# Editing a nanobody against a DUF1858 domain-containing protein

The target is a DUF1858 domain-containing protein from Lactobacillales.

Target sequence: MLDNRINIDQPVYKMIQDHPEILDVLVELGFEPLANPTLLQSVGRVTSLRQGAKIINKPLASIIENLEWNGYQIITNQDLTE

Starting nanobody (VHH), numbered sequentially along the chain: QVQLQESGGGLVQPGGSLRLSCAASGRTSSLYVDGWFRQAPGKGREFVASIYQERPKIDYTDSVKGRFTISRDNAKNTMYLQMNNLKPEDTATYYCARIDIIEGGGGVKLEEHWGQGTQVTVSS

Backbone model:
Amino acid sequence: MLDNRINIDQPVYKMIQDHPEILDVLVELGFEPLANPTLLQSVGRVTSLRQGAKIINKPLASIIENLEWNGYQIITNQDLTE
Amino acid sequence: QVQLQESGGGLVQPGGSLRLSCAASGRTSSLYVDGWFRQAPGKGREFVASIYQERPKIDYTDSVKGRFTISRDNAKNTMYLQMNNLKPEDTATYYCARIDIIEGGGGVKLEEHWGQGTQVTVSS
């Protein structure tokens, strides 16, 4: 089965390693710097999508809605702890 | 403009230690990521470590985990890379970088600033 879960609290670098196809979606959502390997390897390793939404001043709910439209199931770090 | 100056490189035997410093001066953005990259002869620049804000957000490339430690002294506007248990494959020119995060009209704008590099050589 395809794993379509996206943790918005993990580093974006890890997210893209697990879901390489998501890169193009994120670039279209306003995360154009992720297409630069240097920035992906530096900034992407220490920032999450939740933090990125704040940086670009875009509502996290809008980003989540777009990702869900693209077939992803959105989870958080809270969802991984019981 | 931000200027970055690396120091602390040198020649060291395998198993040895070095501490690199990266002093930043000039205009500073309110948001930025600092990092270390390295480049061995004939290879591209390789990510080593990055730090965003004080200590909560740090990552390393796998080959240096457990051996290298990145830190920052905000009062001195200086970033450090403590390198322990050095190996010959760590031989490279080490560059510090600051990635300024700048709000843009249609998205985020990131500006790269680089030091001139400091040589680390690990050899018997």

All structures and binding changes here are computational predictions, not laboratory observations.

## Round 1: D59→W/L110→Y

The D59→W/L110→Y mutant should bind the target far less avidly than the parent, here the starting design. In the parent, CDR2 residue D59 forms a salt bridge with target R45, and CDR3 residue L110 rests against target P33 and L39. The edits remove a complementary charge and add bulk at both sites. The mutant cannot be placed reliably, so its contacts are unknown.

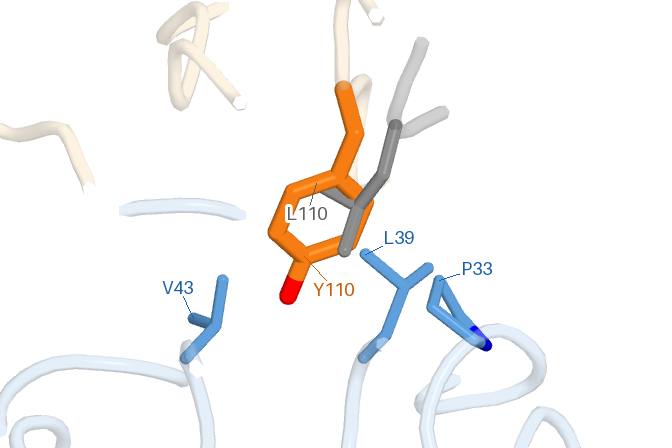
L110→Y beside target P33, L39 and V43, with the old side chain in gray, the new one in orange and target residues in blue. The close-ups each come from a single predicted structure, whose polar contacts are dashed; the discussion ignores those that don't recur across predictions.

## Round 2: K57→M/D59→W

Built from the same parent, K57→M/D59→W is predicted to be much the weaker binder. Methionine could plausibly preserve the nonpolar contact that K57 in CDR2 makes with target V46, but the model settles on no clear binding mode. Both variants so far put tryptophan opposite target R45, which makes D59→W a suspect without isolating it.

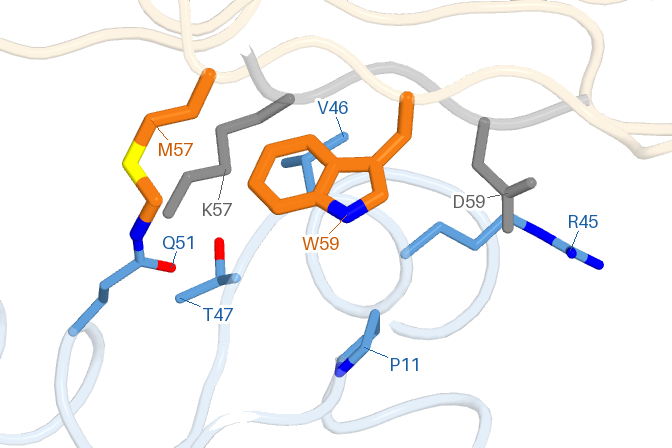
D59→W and K57→M near target R45, V46 and T47.

## Round 3: K57→R/I101→E

Per the model, K57→R/I101→E probably lowers affinity. Arginine keeps the contact with target V46. In CDR3, however, I101 lies against target I55, and its replacement only grazes that residue. Trading a hydrophobic contact for a carboxylate beside a nonpolar side chain is a plausible cost.

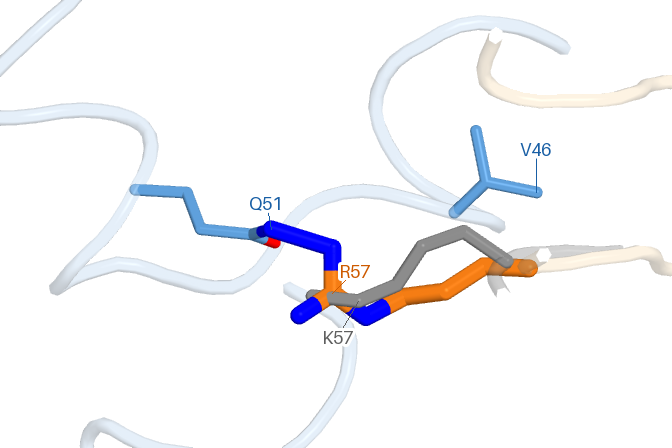
K57→R with target V46 and Q51.

## Round 4: D59→Y/V108→F

The D59→Y/V108→F mutant should bind far less tightly than the parent. V108 in CDR3 sits against target P33, I55 and I56, where phenylalanine would need more room, and tyrosine cannot reproduce the salt bridge to target R45. With no dependable pose, either edit could be responsible.

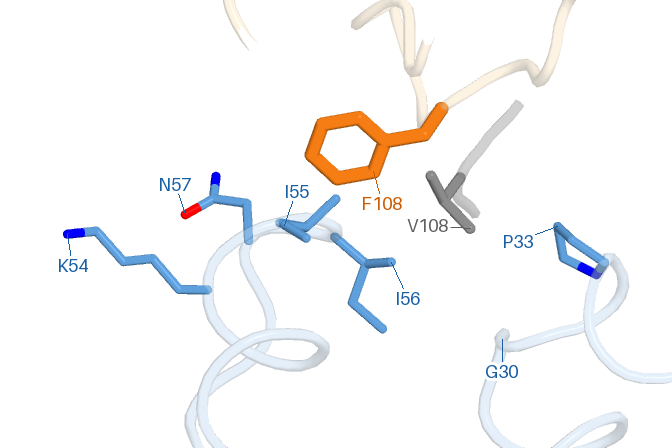
V108→F laid onto the parent's pose, near target P33, I55 and I56.

## Round 5: D59→G/L110→I

The D59→G/L110→I variant is predicted to be neither stronger nor weaker, and the parent stays. Glycine gives up the salt bridge and only brushes target R45 and V46, while isoleucine keeps the contacts with target P33 and L39. Elsewhere, binder L31 reaches target I55 and binder E112 loses target L39. The salt bridge thus appears dispensable in this combination, so the earlier losses may owe more to crowding than to the missing charge.

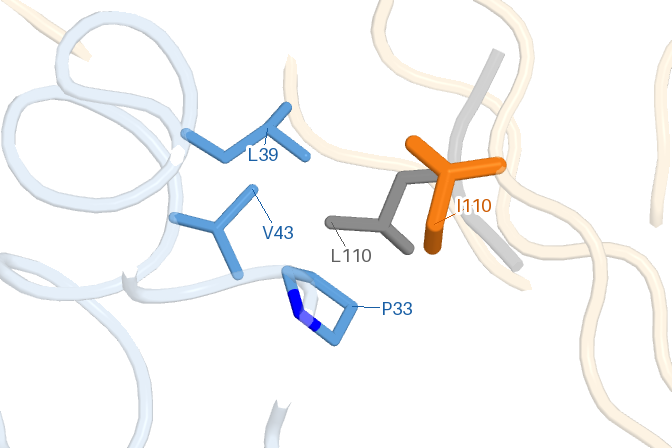
L110→I with target P33, L39 and V43.

## Round 6: L110→W/E112→W

Per the model, L110→W/E112→W probably lowers affinity sharply. In the parent, both CDR3 residues touch target L39, and E112 also hydrogen-bonds to target N36. The variant's placement is uncertain, but two indole rings may be too much for this stretch of surface.

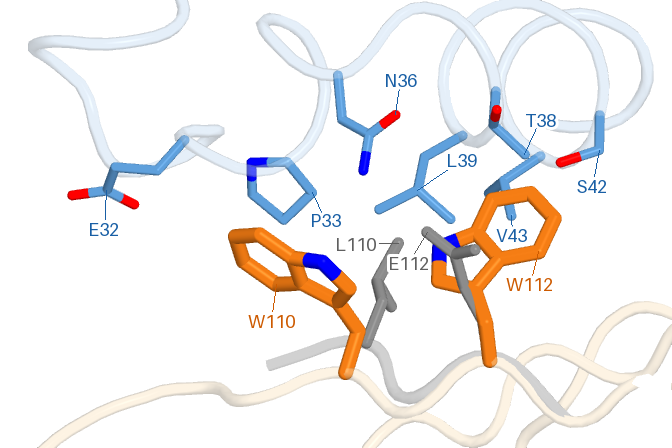
L110→W and E112→W laid onto the parent's pose, near target P33, N36, T38 and L39.

## Round 7: V33→Y/Y52→L

The V33→Y/Y52→L mutant should bind less avidly than the parent. V33 in CDR1 fits against target V43 and V46, and Y52 in CDR2 also covers V46. The edits enlarge one side chain and shrink the other, but no trustworthy pose emerges to suggest that the changes compensate.

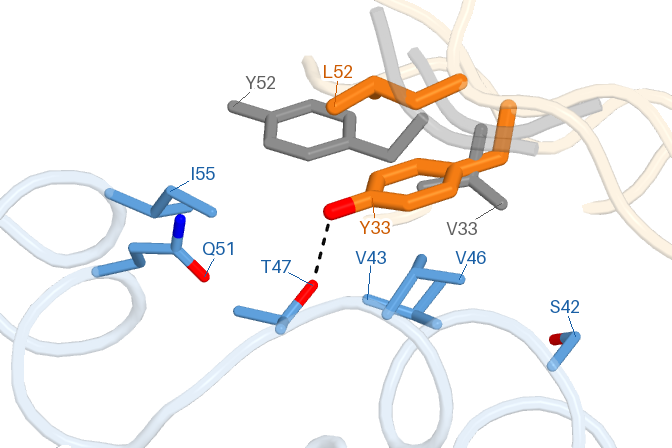
V33→Y and Y52→L near target S42, V43 and V46.

## Round 8: D59→T/I101→L

The D59→T/I101→L variant is predicted to be much the weaker binder. Threonine removes the charge facing target R45, and leucine reshapes the side chain facing target I55. Neither adds much bulk, and glycine was tolerated at binder position 59, so neither size nor charge alone explains the result. The model offers no reliable complex to inspect.

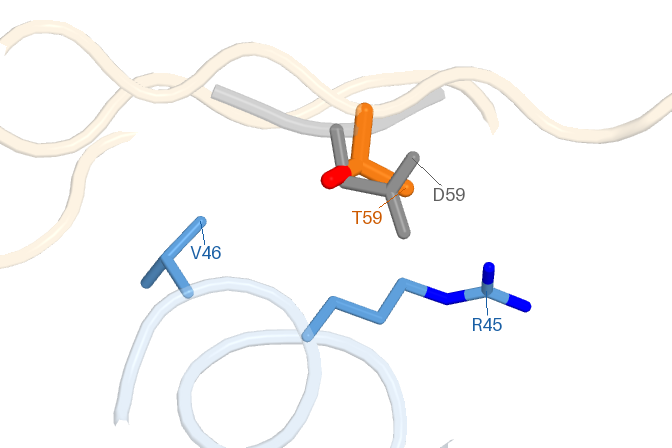
D59→T with target R45 and V46.

## Round 9: I51→V/Y52→W

Per the model, I51→V/Y52→W probably lowers affinity. CDR2 position 51 makes no lasting target contact with either side chain, and tryptophan meets target V46 as tyrosine does. The contacts do not account for the loss.

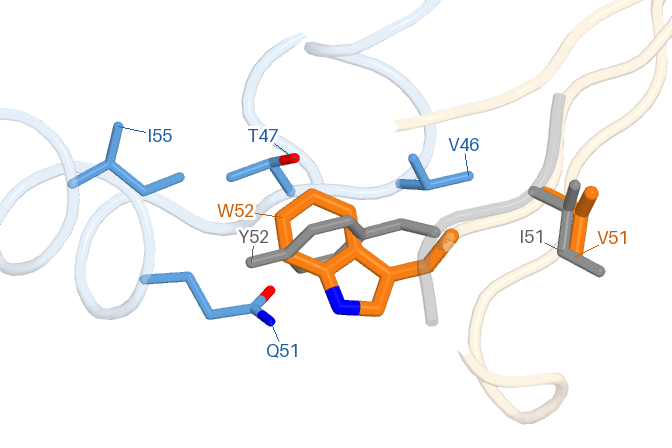
Y52→W and I51→V near target V46, T47 and Q51.

## Round 10: S50→K/Y52→F

The S50→K/Y52→F mutant should bind far less avidly than the parent. S50 in CDR2 sits against target S42 and hydrogen-bonds to its backbone. A long, charged lysine probably fits poorly in so close an approach, although the hydroxyl of binder Y52 is removed too and the mutant's pose is unresolved.

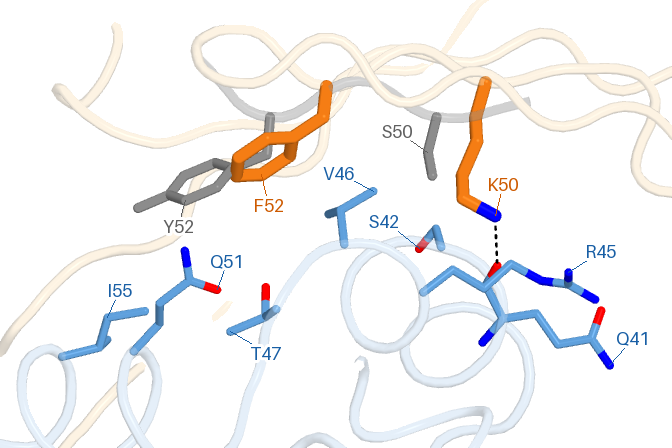
S50→K and Y52→F near target S42, R45 and V46.

## Round 11: E103→K/L110→F

The E103→K/L110→F variant is predicted to be the stronger binder, and it becomes the parent. E103 in CDR3 has no steady target contact, whereas lysine hydrogen-bonds to the backbone of target K54 and lies along I55. Phenylalanine retains target P33 and L39 and extends to V43 and I55.

Nearby contacts shift as well. Binder V33 gains target S42 while binder F47 loses it, binder V108 loses target I55, and binder E112 moves from target L39 to T38. A better-filled hydrophobic patch and the new hydrogen bond could both contribute. Tyrosine and tryptophan at binder position 110 fared badly, but with different partners, so their own effects remain unclear.

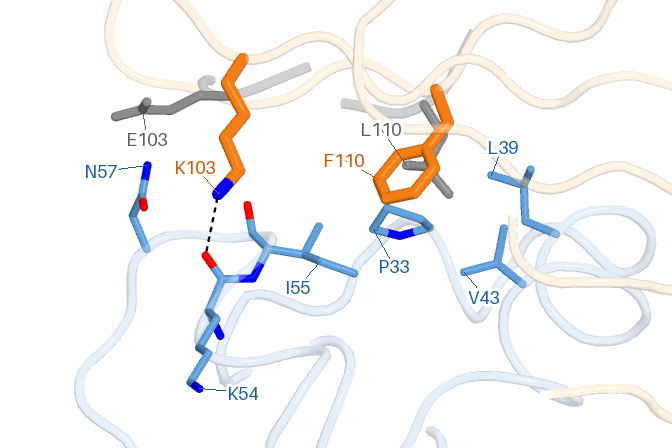
L110→F and E103→K with target P33, L39, V43, K54 and I55.

## Round 12: D59→W/E112→K

Per the model, D59→W/E112→K probably lowers affinity greatly against the new parent. The edits replace the acid paired with target R45 and reverse the charge of the residue hydrogen-bonded to target N36. As with every variant carrying an aromatic at binder position 59, no credible pose results.

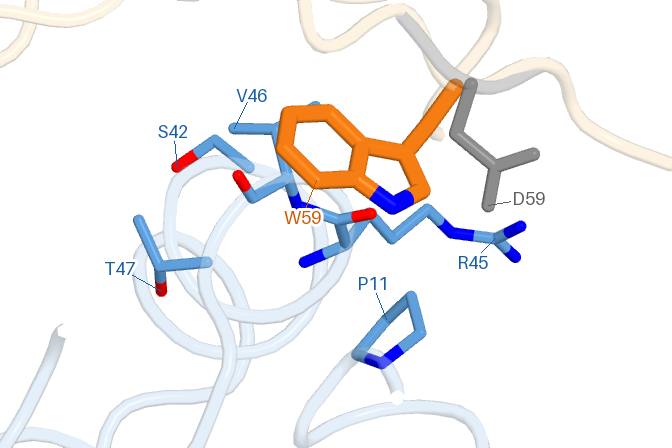
D59→W laid onto the parent's pose, near target S42, R45 and V46.

## Round 13: V33→Y/Y52→I

The V33→Y/Y52→I mutant should bind far less tightly than the parent. Tyrosine keeps valine's contacts with target S42, V43 and V46, and isoleucine still touches V46. The losses lie next door: binder S50 gives up its hydrogen bond and contact with target S42, and the backbone of framework Y60 no longer bonds to target R45. The larger residue at binder position 33 may prop the surfaces apart, which would also fit round 7.

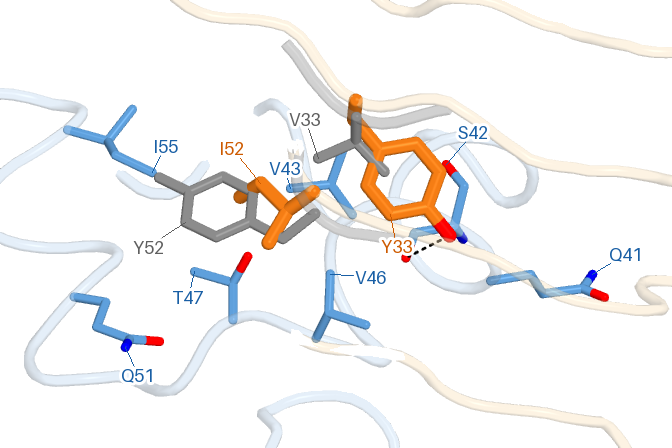
V33→Y and Y52→I with target S42, V43 and V46.

## Round 14: Y52→L/E112→R

The Y52→L/E112→R variant is predicted to be the weaker binder. Leucine still contacts target V46, though with a smaller surface. Arginine lies against target T38 and L39 but lacks glutamate's hydrogen bond to N36. Either change could explain the decline.

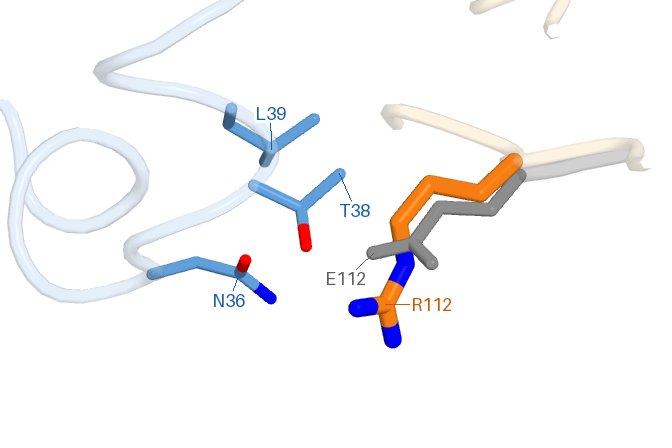
E112→R with target N36, T38 and L39.

## Round 15: K57→A/V108→T

Per the model, K57→A/V108→T probably boosts affinity, and both edits carry forward. Valine at binder position 108 touches only target I56 in the parent. Threonine instead sits against I55 and hydrogen-bonds to its backbone, adding a polar anchor with almost no change in size. Alanine keeps the contact with target V46, suggesting that lysine's length is unnecessary, and binder Y52 now reaches target T47. The credit cannot be divided between the edits.

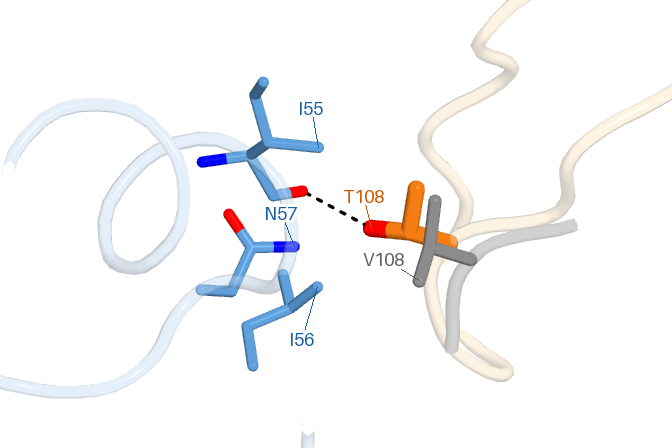
V108→T with target I55, I56 and N57.

## Round 16: Y52→S/T108→W

The Y52→S/T108→W mutant should bind less avidly than the parent. Tryptophan spreads across target F31, P33, L34, V43, T47, G52, I55 and I56, and the residue hydrogen-bonds to the backbones of G30 and G52. Binder L31, F37 and E112 also gain contacts.

However, threonine's bond to target I55 disappears, binder K103 loses target K54 and I55, and binder V33 loses target S42. Serine keeps target V46 but not T47. A broader footprint apparently does not repay the lost anchors and the smaller side chain at binder position 52.

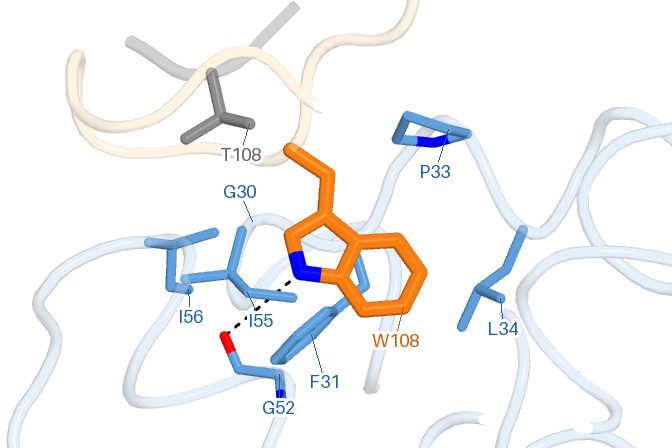
T108→W with the parent laid onto the new pose, among target G30, F31, P33, G52 and I55.

## Round 17: R55→T/P56→G

The R55→T/P56→G variant is predicted to be the stronger binder and becomes the parent. Neither original CDR2 residue contacts the target steadily. Afterward, threonine only skims target Q51, and glycine makes no lasting contact. The contacts explain little, though glycine may relax the loop, and removing arginine may ease repulsion from a target surface bearing R45 and K54.

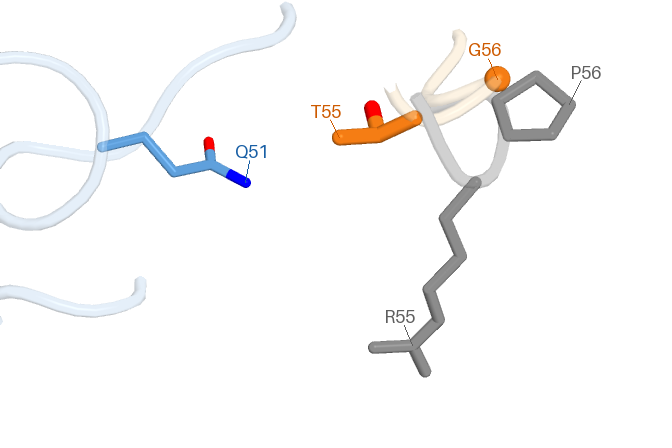
R55→T and P56→G near target Q51.

## Round 18: S50→R/T108→A

Per the model, S50→R/T108→A probably lowers affinity steeply. The edits remove the hydroxyls of two residues that hydrogen-bond to the target backbone, at S42 and I55. The pose is too uncertain to read, but the result echoes round 10, where a long basic side chain also replaced binder S50.

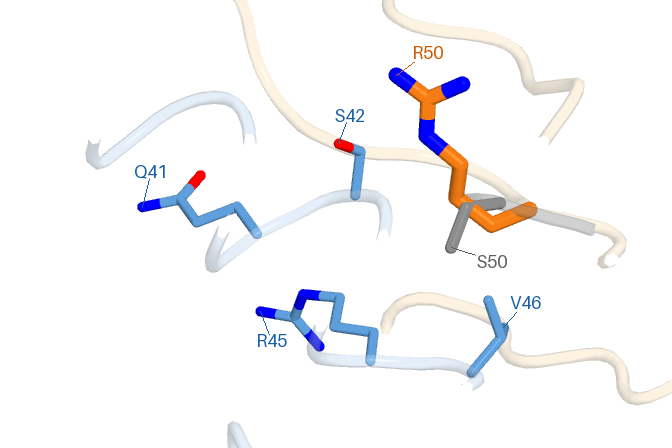
S50→R with target Q41, S42, R45 and V46.

## Round 19: I58→T/G107→E

The I58→T/G107→E mutant should bind about as well as the parent, which is retained. CDR2 position 58 only grazes target V46 before and after, and CDR3 position 107 has no steady contact either way. Binder F110 picks up target I56 without evident benefit.

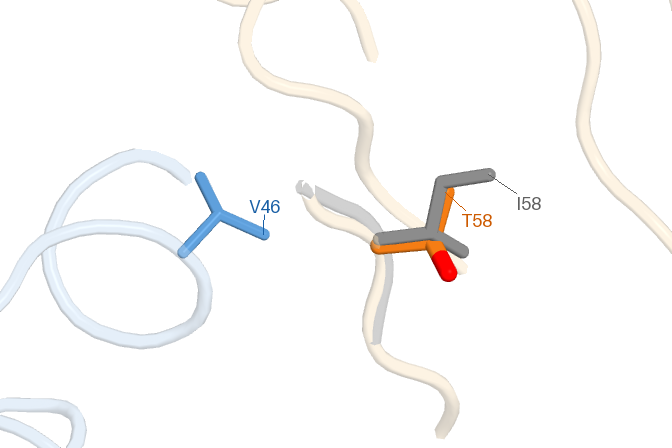
I58→T beside target V46.

## The resulting design

The best design comes from round 17 and carries R55→T/P56→G/K57→A/E103→K/V108→T/L110→F. It is predicted to bind far better than the starting nanobody, with a confidently modelled interface.

Final sequence: QVQLQESGGGLVQPGGSLRLSCAASGRTSSLYVDGWFRQAPGKGREFVASIYQETGAIDYTDSVKGRFTISRDNAKNTMYLQMNNLKPEDTATYYCARIDIIKGGGGTKFEEHWGQGTQVTVSS

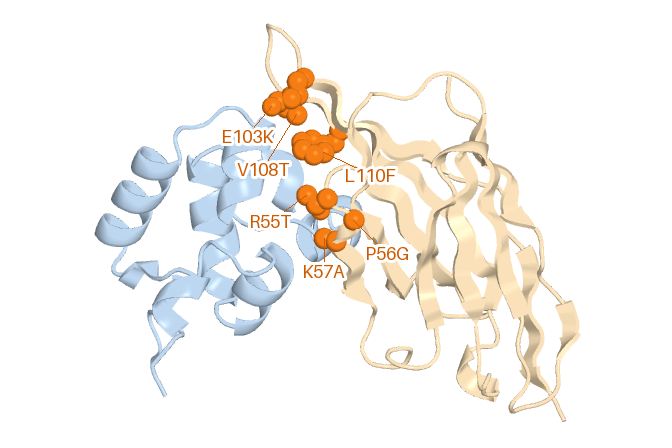
The whole final complex, with the target in pale blue, the binder in pale orange and side chains that differ from the start as orange spheres.

## What this target wants from a binder

The predictions favor close hydrophobic cover of a largely helical surface. Binder F110 spans target P33, L39, V43 and I55, supported by binder I99. A compact V33 and Y52 on the binder cover target V46, with A57 alongside, while framework F37, F47 and W114 meet target T38, Q41, S42 and R45. Every variant replacing binder Y52 is predicted to bind worse, though each carries a second edit.

They also favor polar groups that reach the target backbone: binder S50 to target S42, K103 to K54, and T108 to I55. Binder E112 bonds to target N36, and binder D59 and the Y60 backbone engage target R45, although glycine can stand in for D59 in one combination. Threonine and glycine at binder positions 55 and 56 are favored as a pair, for reasons the contacts leave open.

On the binder, the predictions argue against aromatics at 59, tyrosine at 33, long basic residues at 50, large rings at 108, and bulky or basic replacements at 112. Because all edits come in pairs, these are patterns rather than isolated effects. Overall, the model favors added contact that leaves the existing hydrogen bonds in place.